The target is the phosphotyrosine protein phosphatase I domain-containing protein from Halobacteriovorax (the sequence may be one domain of it), and the binder is a minibinder of 93 residues.

Target sequence: MKKILFVCLGNICRSPVAEASFRKKVEERGLLDKVLIDSAGISAAHSGEFVDHRMVEHAKARGLDLSELRSRKFSEEDMLHFDYIVAMDKSNMKSIRSLDTNDDLENKLSIITQYCSRHSEVEVPDPYIGEGEGFDKVLNILEDATEGFLNSIESELKE

Starting binder, the first template: MSKEERLIKLYIEEAEKILRKYGFKVSNVEVVEKEVEEVDEDLVFLFLKLLVELNGELKLVTADAAAYKEEDGEWEIDVEDLMISDPEDLNSQ

Predicted structure:
Amino acid sequence: MKKILFVCLGNICRSPVAEASFRKKVEERGLLDKVLIDSAGISAAHSGEFVDHRMVEHAKARGLDLSELRSRKFSEEDMLHFDYIVAMDKSNMKSIRSLDTNDDLENKLSIITQYCSRHSEVEVPDPYIGEGEGFDKVLNILEDATEGFLNSIESELKE
Amino acid sequence: MSKEERLIKLYIEEAEKILRKYGFKVSNVEVVEKEVEEVDEDLVFLFLKLLVELNGELKLVTADAAAYKEEDGEWEIDVEDLMISDPEDLNSQ
């Protein structure tokens, strides 16, 4: 069983989308019994809150149901328990490394955009500013990235 | 000026920059709520609720932030998930 954790700062927008998108792809390949999938927020500010309603609405239009997901705090225990810890942007990477005072992350940490095949963005952008295109852009990037991530680990899941 | 006061000022400056980048006229910024999580001397997480006049209308602005003290001793801040809402919609999310 591989344990995958998607992480952003608040866990109310980007990392829940990554979690749901990845879970859907894993299920489509019949591998759901091979993984534990979760997401968490580096900051405690939103712990217990639902995903932002605007992202919920945009994701629902794509067949992703985020309505029951709740933010939770990323913890030192997560660094030990998860096999893959996947950050949404460079700031997330920096924060997670700073929190790893016991050197527990090893090679578990990566940035999700490194798995993209159709997008050149080096980090997942913030969706909230602009004319509303930001939510769809985040969804497009994360759909690509979670497909690529699943492709990169699929052989481990079938072992 | 305390570390917290300095970081709040940096947060507001960055939030104003983001808002102006997207075409808003920004004035009358007031901090009405703050959550400050100091992880260590060099890492602080902030979440502020700001009452801001945007294009002549009073709006609520919120964002998450991570502030880092760099090797040169200077603070940098990353402001994420900046949201604009009506003040009366504060508790409806």

The structures described here are predicted, and the binding outcomes are computed from those predictions; nothing has been measured.

With p.Phe47Ser, p.Tyr68Thr, p.Leu82Tyr and p.Ile84Ala introduced together, the predicted affinity of the binder for the target falls. In the template, Phe47 on strand 2 lies against the target's Ala45 and His46, and Ser47 hardly reaches them. Tyr68 on strand 3 hydrogen-bonds to the target's Ser91 and Ser95 and rests on Lys94 and Ser95, while Thr68 keeps only Lys94. On strand 5, Leu82 and Ile84 make slight contacts; Tyr82 does no better, and Ala84 gains a hydrogen bond from its backbone to the target's Arg54. The binder's Glu37 also loses its salt bridge with the target's Lys73. Losing two aromatic side chains at once probably hurts, but the design cannot say which substitution matters most. The template stays as it was.

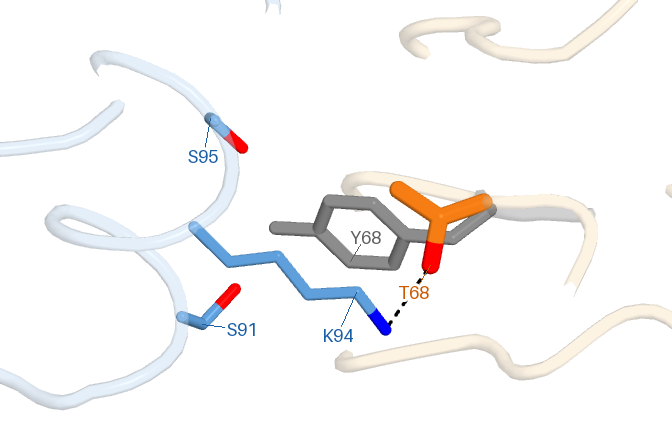
Close-up of p.Tyr68Thr, with the old side chain in gray, the new one in orange and the target's Ser91, Lys94 and Ser95 in blue. These views use one predicted model apiece and draw its polar contacts as dashes; the text goes by what most predictions agree on, which may be fewer bonds.

The complex formed by the target and the binder bearing p.Tyr68Asp is predicted to be about as tight as with the template. This substitution isolates position 68. Asp68 gives up the hydrogen bonds to the target's Ser91 and Ser95 and the packing on Ser95, yet still lies against Lys94. Its negative charge near that positive lysine may make up for what is lost, although no salt bridge is modelled. The template is unchanged.

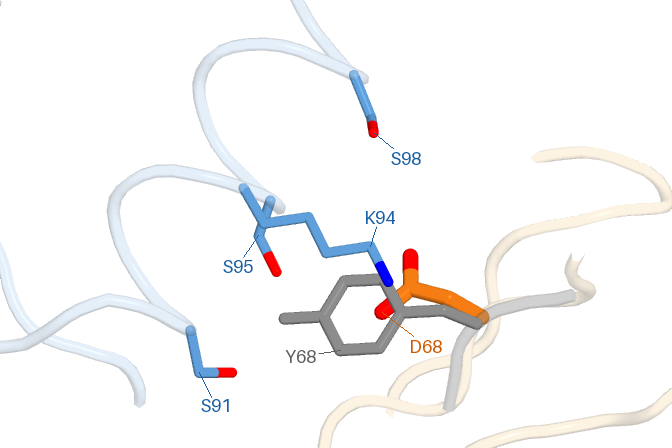
Close-up of p.Tyr68Asp beside the target's Ser91, Lys94, Ser95 and Ser98.

The predicted effect of p.Ala65Ile on binding is neutral. Position 65 is also on strand 3, but it sits at the margin of the interface. Ala65 only grazes the target's Leu9, and the larger Ile65 does the same. With so little contact before or after, a flat result is unsurprising. The template keeps Ala65.

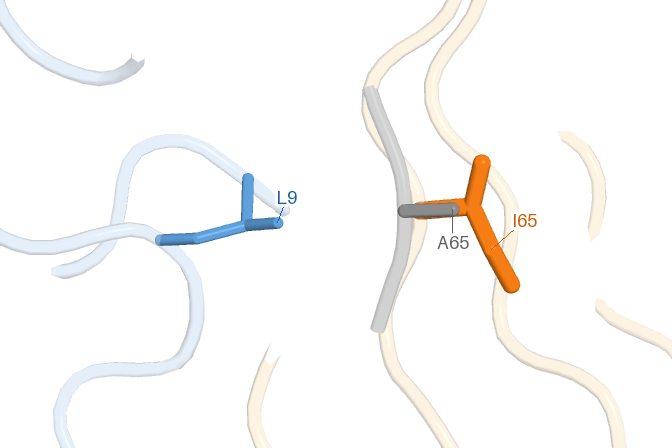
Close-up of p.Ala65Ile beside the target's Leu9.

In silico, p.Tyr68Phe should raise affinity for the target. The substitution removes only a hydroxyl group. With it go the hydrogen bonds to the target's Ser91 and Ser95, while the ring still packs on Lys94 and Ser95. The likely inference is that the ring is worth more here than the hydroxyl, which may cost more to bury than its hydrogen bonds repay. One side effect looks unhelpful: the binder's Asp78 now sits close to the target's Asp89, a like charge. Phe68 is carried forward into the template.

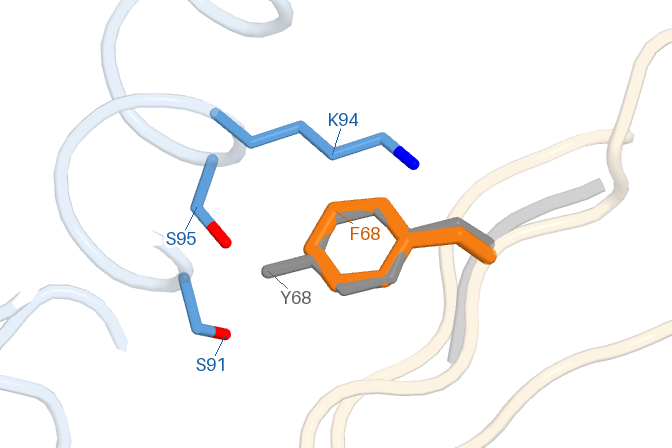
Close-up of p.Tyr68Phe beside the target's Ser91, Lys94 and Ser95.

It is the pair p.Phe68Gln and p.Glu70Trp whose consequences are reported here: predicted binding worsens. Gln68 gains hydrogen bonds to the target's Ser95 and Ser98 and still touches Lys94, but no longer packs on Ser95. Two residues along strand 3, Glu70 holds Lys94 in a salt bridge, and Trp70 can only lie against that lysine. Elsewhere, the binder's Leu43 newly packs on the target's Leu99. Trading a charge pair for a neutral ring may be part of the cost, though the two substitutions are not separated. The template keeps Phe68 and Glu70.

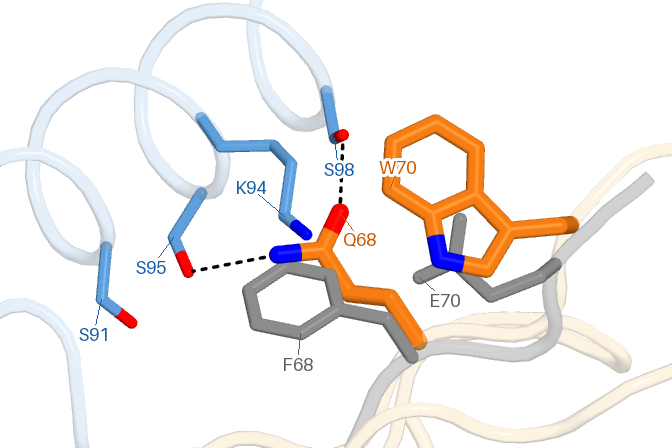
Close-up of p.Phe68Gln and p.Glu70Trp beside the target's Ser91, Lys94, Ser95 and Ser98.

With p.Asp64Glu and p.Phe68Ile introduced, the predicted affinity of the binder for the target falls sharply. Asp64, on strand 3, packs on the target's Leu9 and hydrogen-bonds to His46. The longer Glu64 bonds instead to the backbone of Gly10. Ile68 keeps Lys94 but loses Ser95. The changes spread: the binder's Glu37 drops its salt bridge with Lys73 and settles on Ser43, Phe47 shifts onto Leu9 and Ser43, and Glu80 leaves Leu9. Glutamate has the same charge as aspartate, so its extra length may be what disturbs this spot, but the share owed to losing the aromatic ring at 68 is unknown. The template does not change.

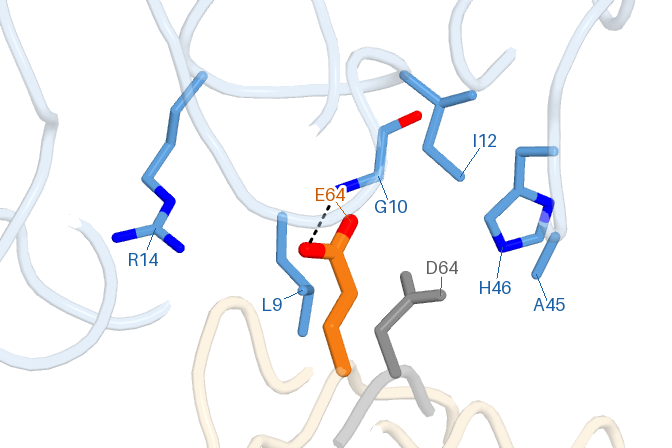
Close-up of p.Asp64Glu beside the target's Leu9, Gly10, Ile12, Arg14, Ala45 and His46.

The complex formed by the target and the binder bearing p.Ile84Val and p.Asp89Glu is predicted to be tighter than with the template. Ile84, on strand 5, offers a backbone hydrogen bond to the target's Arg54. Val84 loses that bond and packs on Ile129, a contact between two nonpolar side chains that plausibly helps. Position 89, on helix 2, has no steady contact with the target in either form. Meanwhile, the binder's Met83 moves off the target's Asp52. The contacts point towards Val84, but the two substitutions arrive together, so neither earns the credit alone. Both are carried forward.

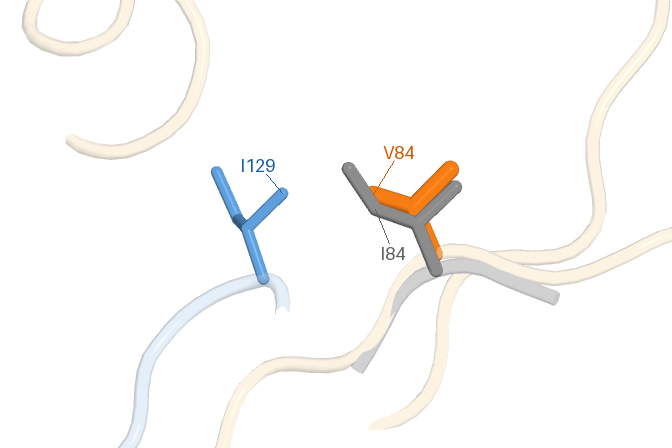
Close-up of p.Ile84Val beside the target's Ile129.

The predicted effect of p.Phe47Leu and p.Glu70His on binding is strongly detrimental. Leu47 still packs on the target's Ala45 and His46, as Phe47 does. His70, by contrast, makes no steady contact, so the salt bridge between Glu70 and the target's Lys94 is gone; the binder's Glu76 picks up that lysine instead. Farther away, Tyr22 leaves the target's Tyr128 and Val84 leaves Ile129, while Met83 gains Tyr128. Losing the negative charge at 70 is a reasonable suspect, but the smaller side chain at 47 cannot be excluded. The template keeps both original residues.

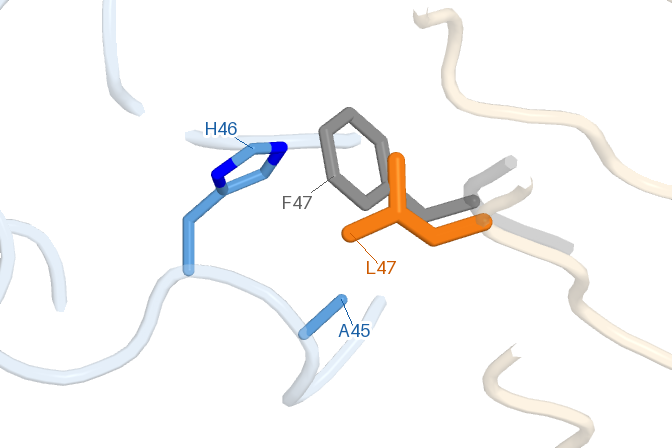
Close-up of p.Phe47Leu beside the target's Ala45 and His46.

In silico, p.Phe45Ile and p.Glu80Met together should lower affinity for the target by a large margin. Phe45, on strand 2, packs on the target's Leu9, Ile42, Ser43 and Ser95; Ile45 reaches only Ile42 and Ser43. Glu80, on strand 4, pairs with the target's Arg14, though it also sits near the like charges of Asp89 and Asp126. Met80 escapes that repulsion but forfeits the salt bridge. Phe24 and Val84 both leave Ile129, and Glu37 loses its hydrogen bond to the backbone of Ala44. A smaller nonpolar side chain at 45 probably covers too little, but the pair is not separated. The template stands.

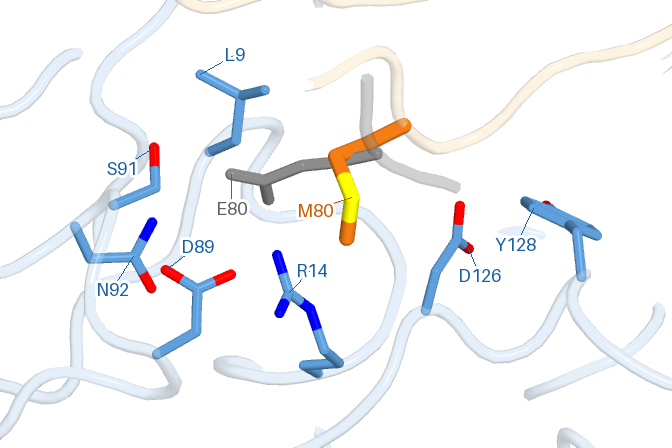
Close-up of p.Glu80Met beside the target's Leu9, Arg14, Asp89, Ser91, Asn92, Asp126 and Tyr128.

It is the group p.Phe24His, p.Lys25Asp, p.Glu35Phe and p.Asp78Ser whose consequences are reported here: predicted binding improves. In the loop after helix 1, Phe24 packs on the target's Ile129, whereas His24 hydrogen-bonds to Tyr128; residue 25 makes no steady contact either way. On strand 1, Glu35 merely brushes the target's Ala45, but Phe35 packs on Ala44 and Ala45. On strand 4, Ser78 keeps the hydrogen bond to Ser91 and removes the negative charge that Asp78 placed near Asp89. Met83 also gains packing on Cys13 and Ile129. Nonpolar cover at 35 and relief of repulsion at 78 are both plausible contributors, but nothing isolates them. All four substitutions are carried forward.

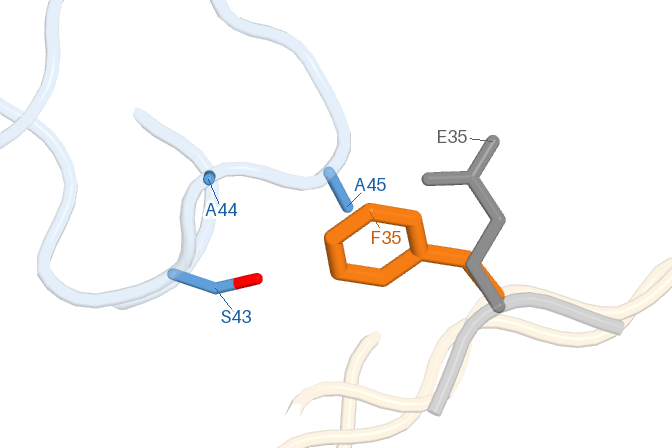
Close-up of p.Glu35Phe beside the target's Ser43, Ala44 and Ala45.

With p.Ala66Arg and p.Met83Leu introduced, the predicted affinity of the binder for the target falls sharply. Ala66, on strand 3, lightly touches the target's Leu9, Ser91 and Ser95, and Arg66 adds a hydrogen bond to Ser91. Met83, on strand 5, packs on Cys13, Asp52, Arg54, Ile129 and Phe135, of which Leu83 retains only Arg54 and Phe135. Leucine is nonpolar too, but its different shape seems to cover less of this pocket. How much of the loss comes from the bulky arginine is unclear. The template keeps Ala66 and Met83.

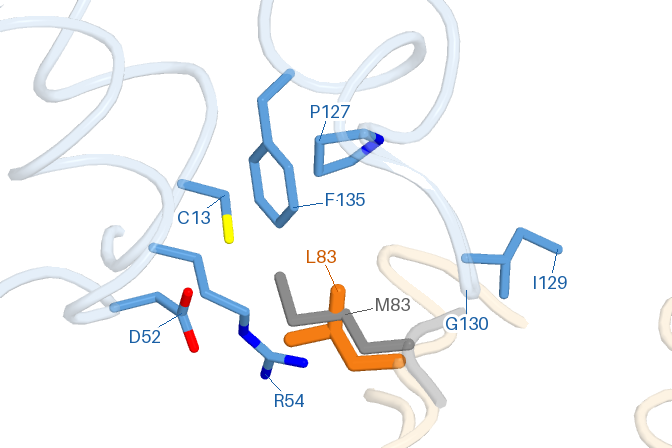
Close-up of p.Met83Leu beside the target's Cys13, Asp52, Arg54, Pro127, Ile129, Gly130 and Phe135.

The complex formed by the target and the binder bearing p.Tyr22Leu and p.Leu82Trp is predicted to be looser than with the template. Tyr22, on helix 1, hydrogen-bonds to the target's Asp126 and packs on Tyr128. Leu22 packs on Tyr128 and Ile129 but cannot make the hydrogen bond. Leu82 packs on Tyr128 while its backbone pairs with that of Pro127, Ile129 and Gly130. With Trp82 this pairing gives way to backbone hydrogen bonds to Arg54 and Asp126. His24 also loses Tyr128, and Glu80 loses Ser91 and Asn92. The bulk of tryptophan may have shifted the strand, but the two substitutions cannot be told apart. The template is unaltered.

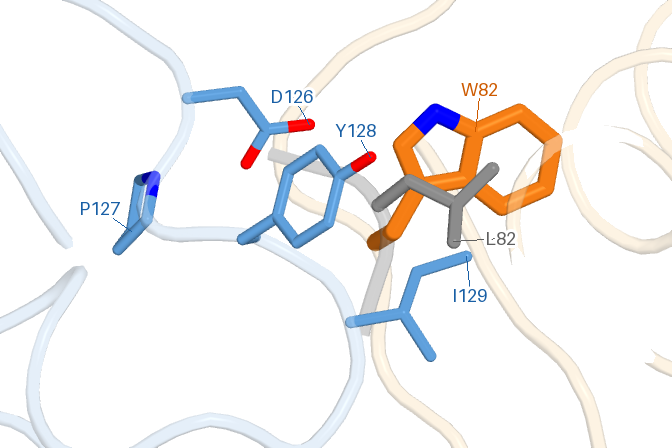
Close-up of p.Leu82Trp beside the target's Asp126, Pro127, Tyr128 and Ile129.

The predicted effect of p.Tyr22Ile and p.Asp64Ile on binding is detrimental. Like leucine, Ile22 packs on the target's Tyr128 and Ile129 without the hydrogen bond to Asp126. Ile64 packs on Leu9, Ser43 and Ala45 but loses the hydrogen bond to His46. Glu37 exchanges its salt bridge with Lys73 for contacts with Ser43 and Ala44, and His24 and Ser78 lose their hydrogen bonds to Tyr128 and Ser91. The added nonpolar contact apparently does not repay the polar contacts given up, though blame cannot be divided. The template retains Tyr22 and Asp64.

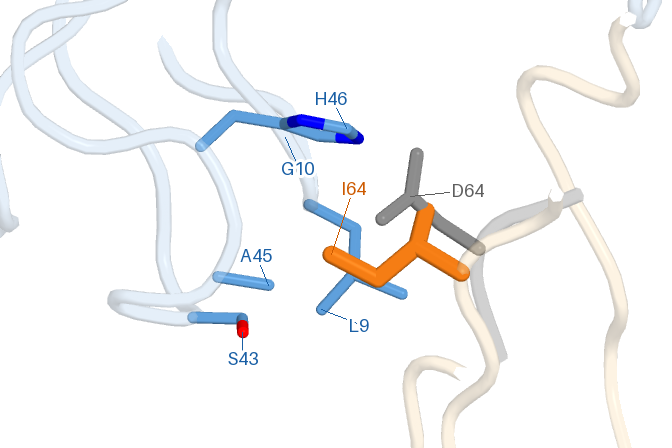
Close-up of p.Asp64Ile beside the target's Leu9, Gly10, Ser43, Ala45 and His46.

In silico, p.Ala66His should lower affinity for the target by a large margin. Here position 66 is changed alone. Locally His66 looks richer than Ala66: it packs on the target's Leu9 and Ser91 and hydrogen-bonds to Ser95. Elsewhere, though, His24 loses Tyr128, Glu80 loses Ser91 and Met83 loses Ile129. The inference is that a larger side chain crowds this spot and disturbs better contacts around it. The template keeps alanine.

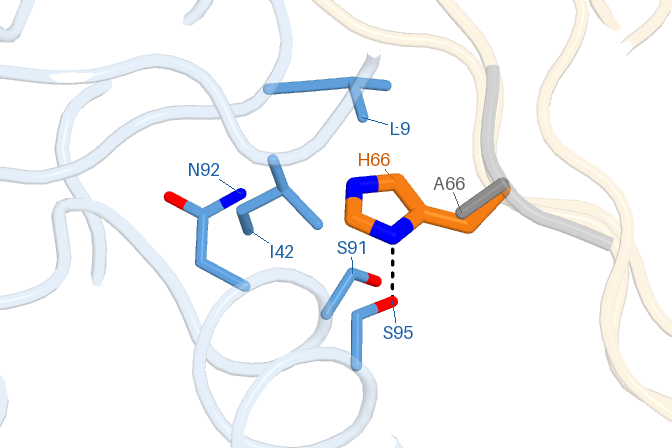
Close-up of p.Ala66His beside the target's Leu9, Ile42, Ser91, Asn92 and Ser95.

It is p.Ala66Phe whose consequences are reported here: predicted binding worsens greatly. Phe66 packs on the target's Lys94 and Ser95, but its neighbor Phe68 loses Ser95, and Met83 again loses Ile129. Since this ring is nonpolar, polarity alone cannot explain the poor results at 66; size is the likelier problem. The template still carries Ala66.

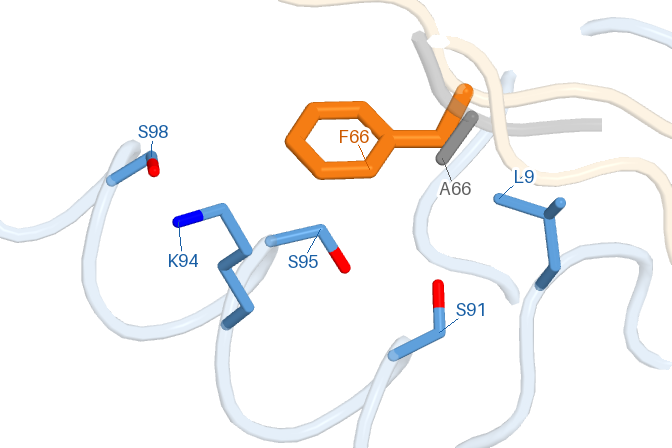
Close-up of p.Ala66Phe beside the target's Leu9, Ser91, Lys94, Ser95 and Ser98.

With p.His24Gln and p.Met83Arg introduced, the predicted affinity of the binder for the target falls. Gln24 has no steady contact, so the hydrogen bond from His24 to the target's Tyr128 is lost. Arg83 forms a salt bridge with Asp52 but abandons the packing of Met83 on Cys13, Arg54, Ile129 and Phe135. Tyr22 moves from Tyr128 to Ile129, and Leu82 also packs on Ile129. One charge pair probably does not repay the lost nonpolar packing, although the change at 24 may contribute. The template remains as it was.

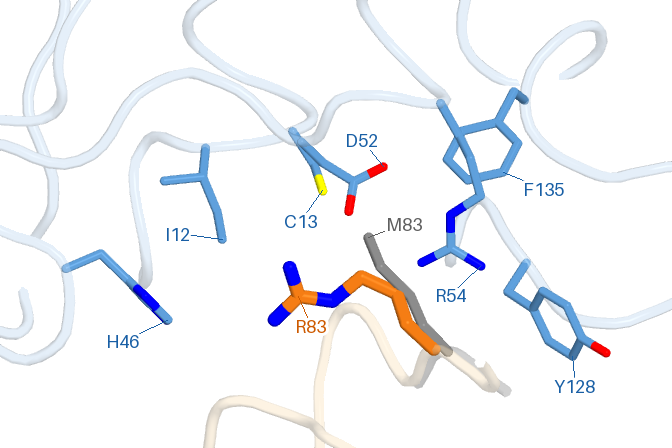
Close-up of p.Met83Arg beside the target's Ile12, Cys13, His46, Asp52, Arg54, Tyr128 and Phe135.

The overall best is therefore the template carrying p.Phe24His, p.Lys25Asp, p.Glu35Phe, p.Tyr68Phe, p.Asp78Ser, p.Ile84Val and p.Asp89Glu. It is predicted to bind far better than the starting binder, through a confidently modelled interface.

Best binder: MSKEERLIKLYIEEAEKILRKYGHDVSNVEVVEKFVEEVDEDLVFLFLKLLVELNGELKLVTADAAAFKEEDGEWEISVEDLMVSDPEELNSQ

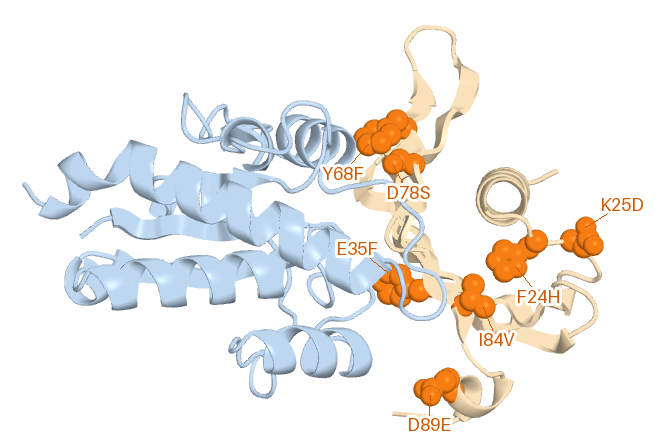
The whole final complex, with the target in pale blue, the binder in pale orange and the side chains that differ from the start shown as orange spheres.

What the predictions favor is a binder that matches nonpolar and charged patches side by side. Position 68 has the clearest evidence: beside the target's Lys94 and Ser95, phenylalanine does better than tyrosine, aspartate merely equals tyrosine, and glutamine and isoleucine appear only in losing pairs. Position 66 should stay small, since histidine and phenylalanine each fail badly alone, and arginine fails in a pair. New contacts there do not rescue the design.

Other lessons are less certain because substitutions came together. Phenylalanine at 45 and 47 suits the patch around Leu9, Ile42, Ala45 and His46, and Phe35 may extend it. Methionine at 83 fits the pocket lined by Cys13, Ile129 and Phe135 better than leucine or arginine appears to, and Val84 may add nonpolar contact nearby. Tyr22 is best kept for both its ring and its hydrogen bond to Asp126.

Acids belong opposite the target's basic residues: Glu70 facing Lys94 and Glu37 facing Lys73. Asp64 serves His46 better than its tested replacements seem to. Near Asp89, an uncharged serine at 78 looks preferable to another acid. Above all, avoid judging a substitution by its own new contacts alone; check what its neighbors lose.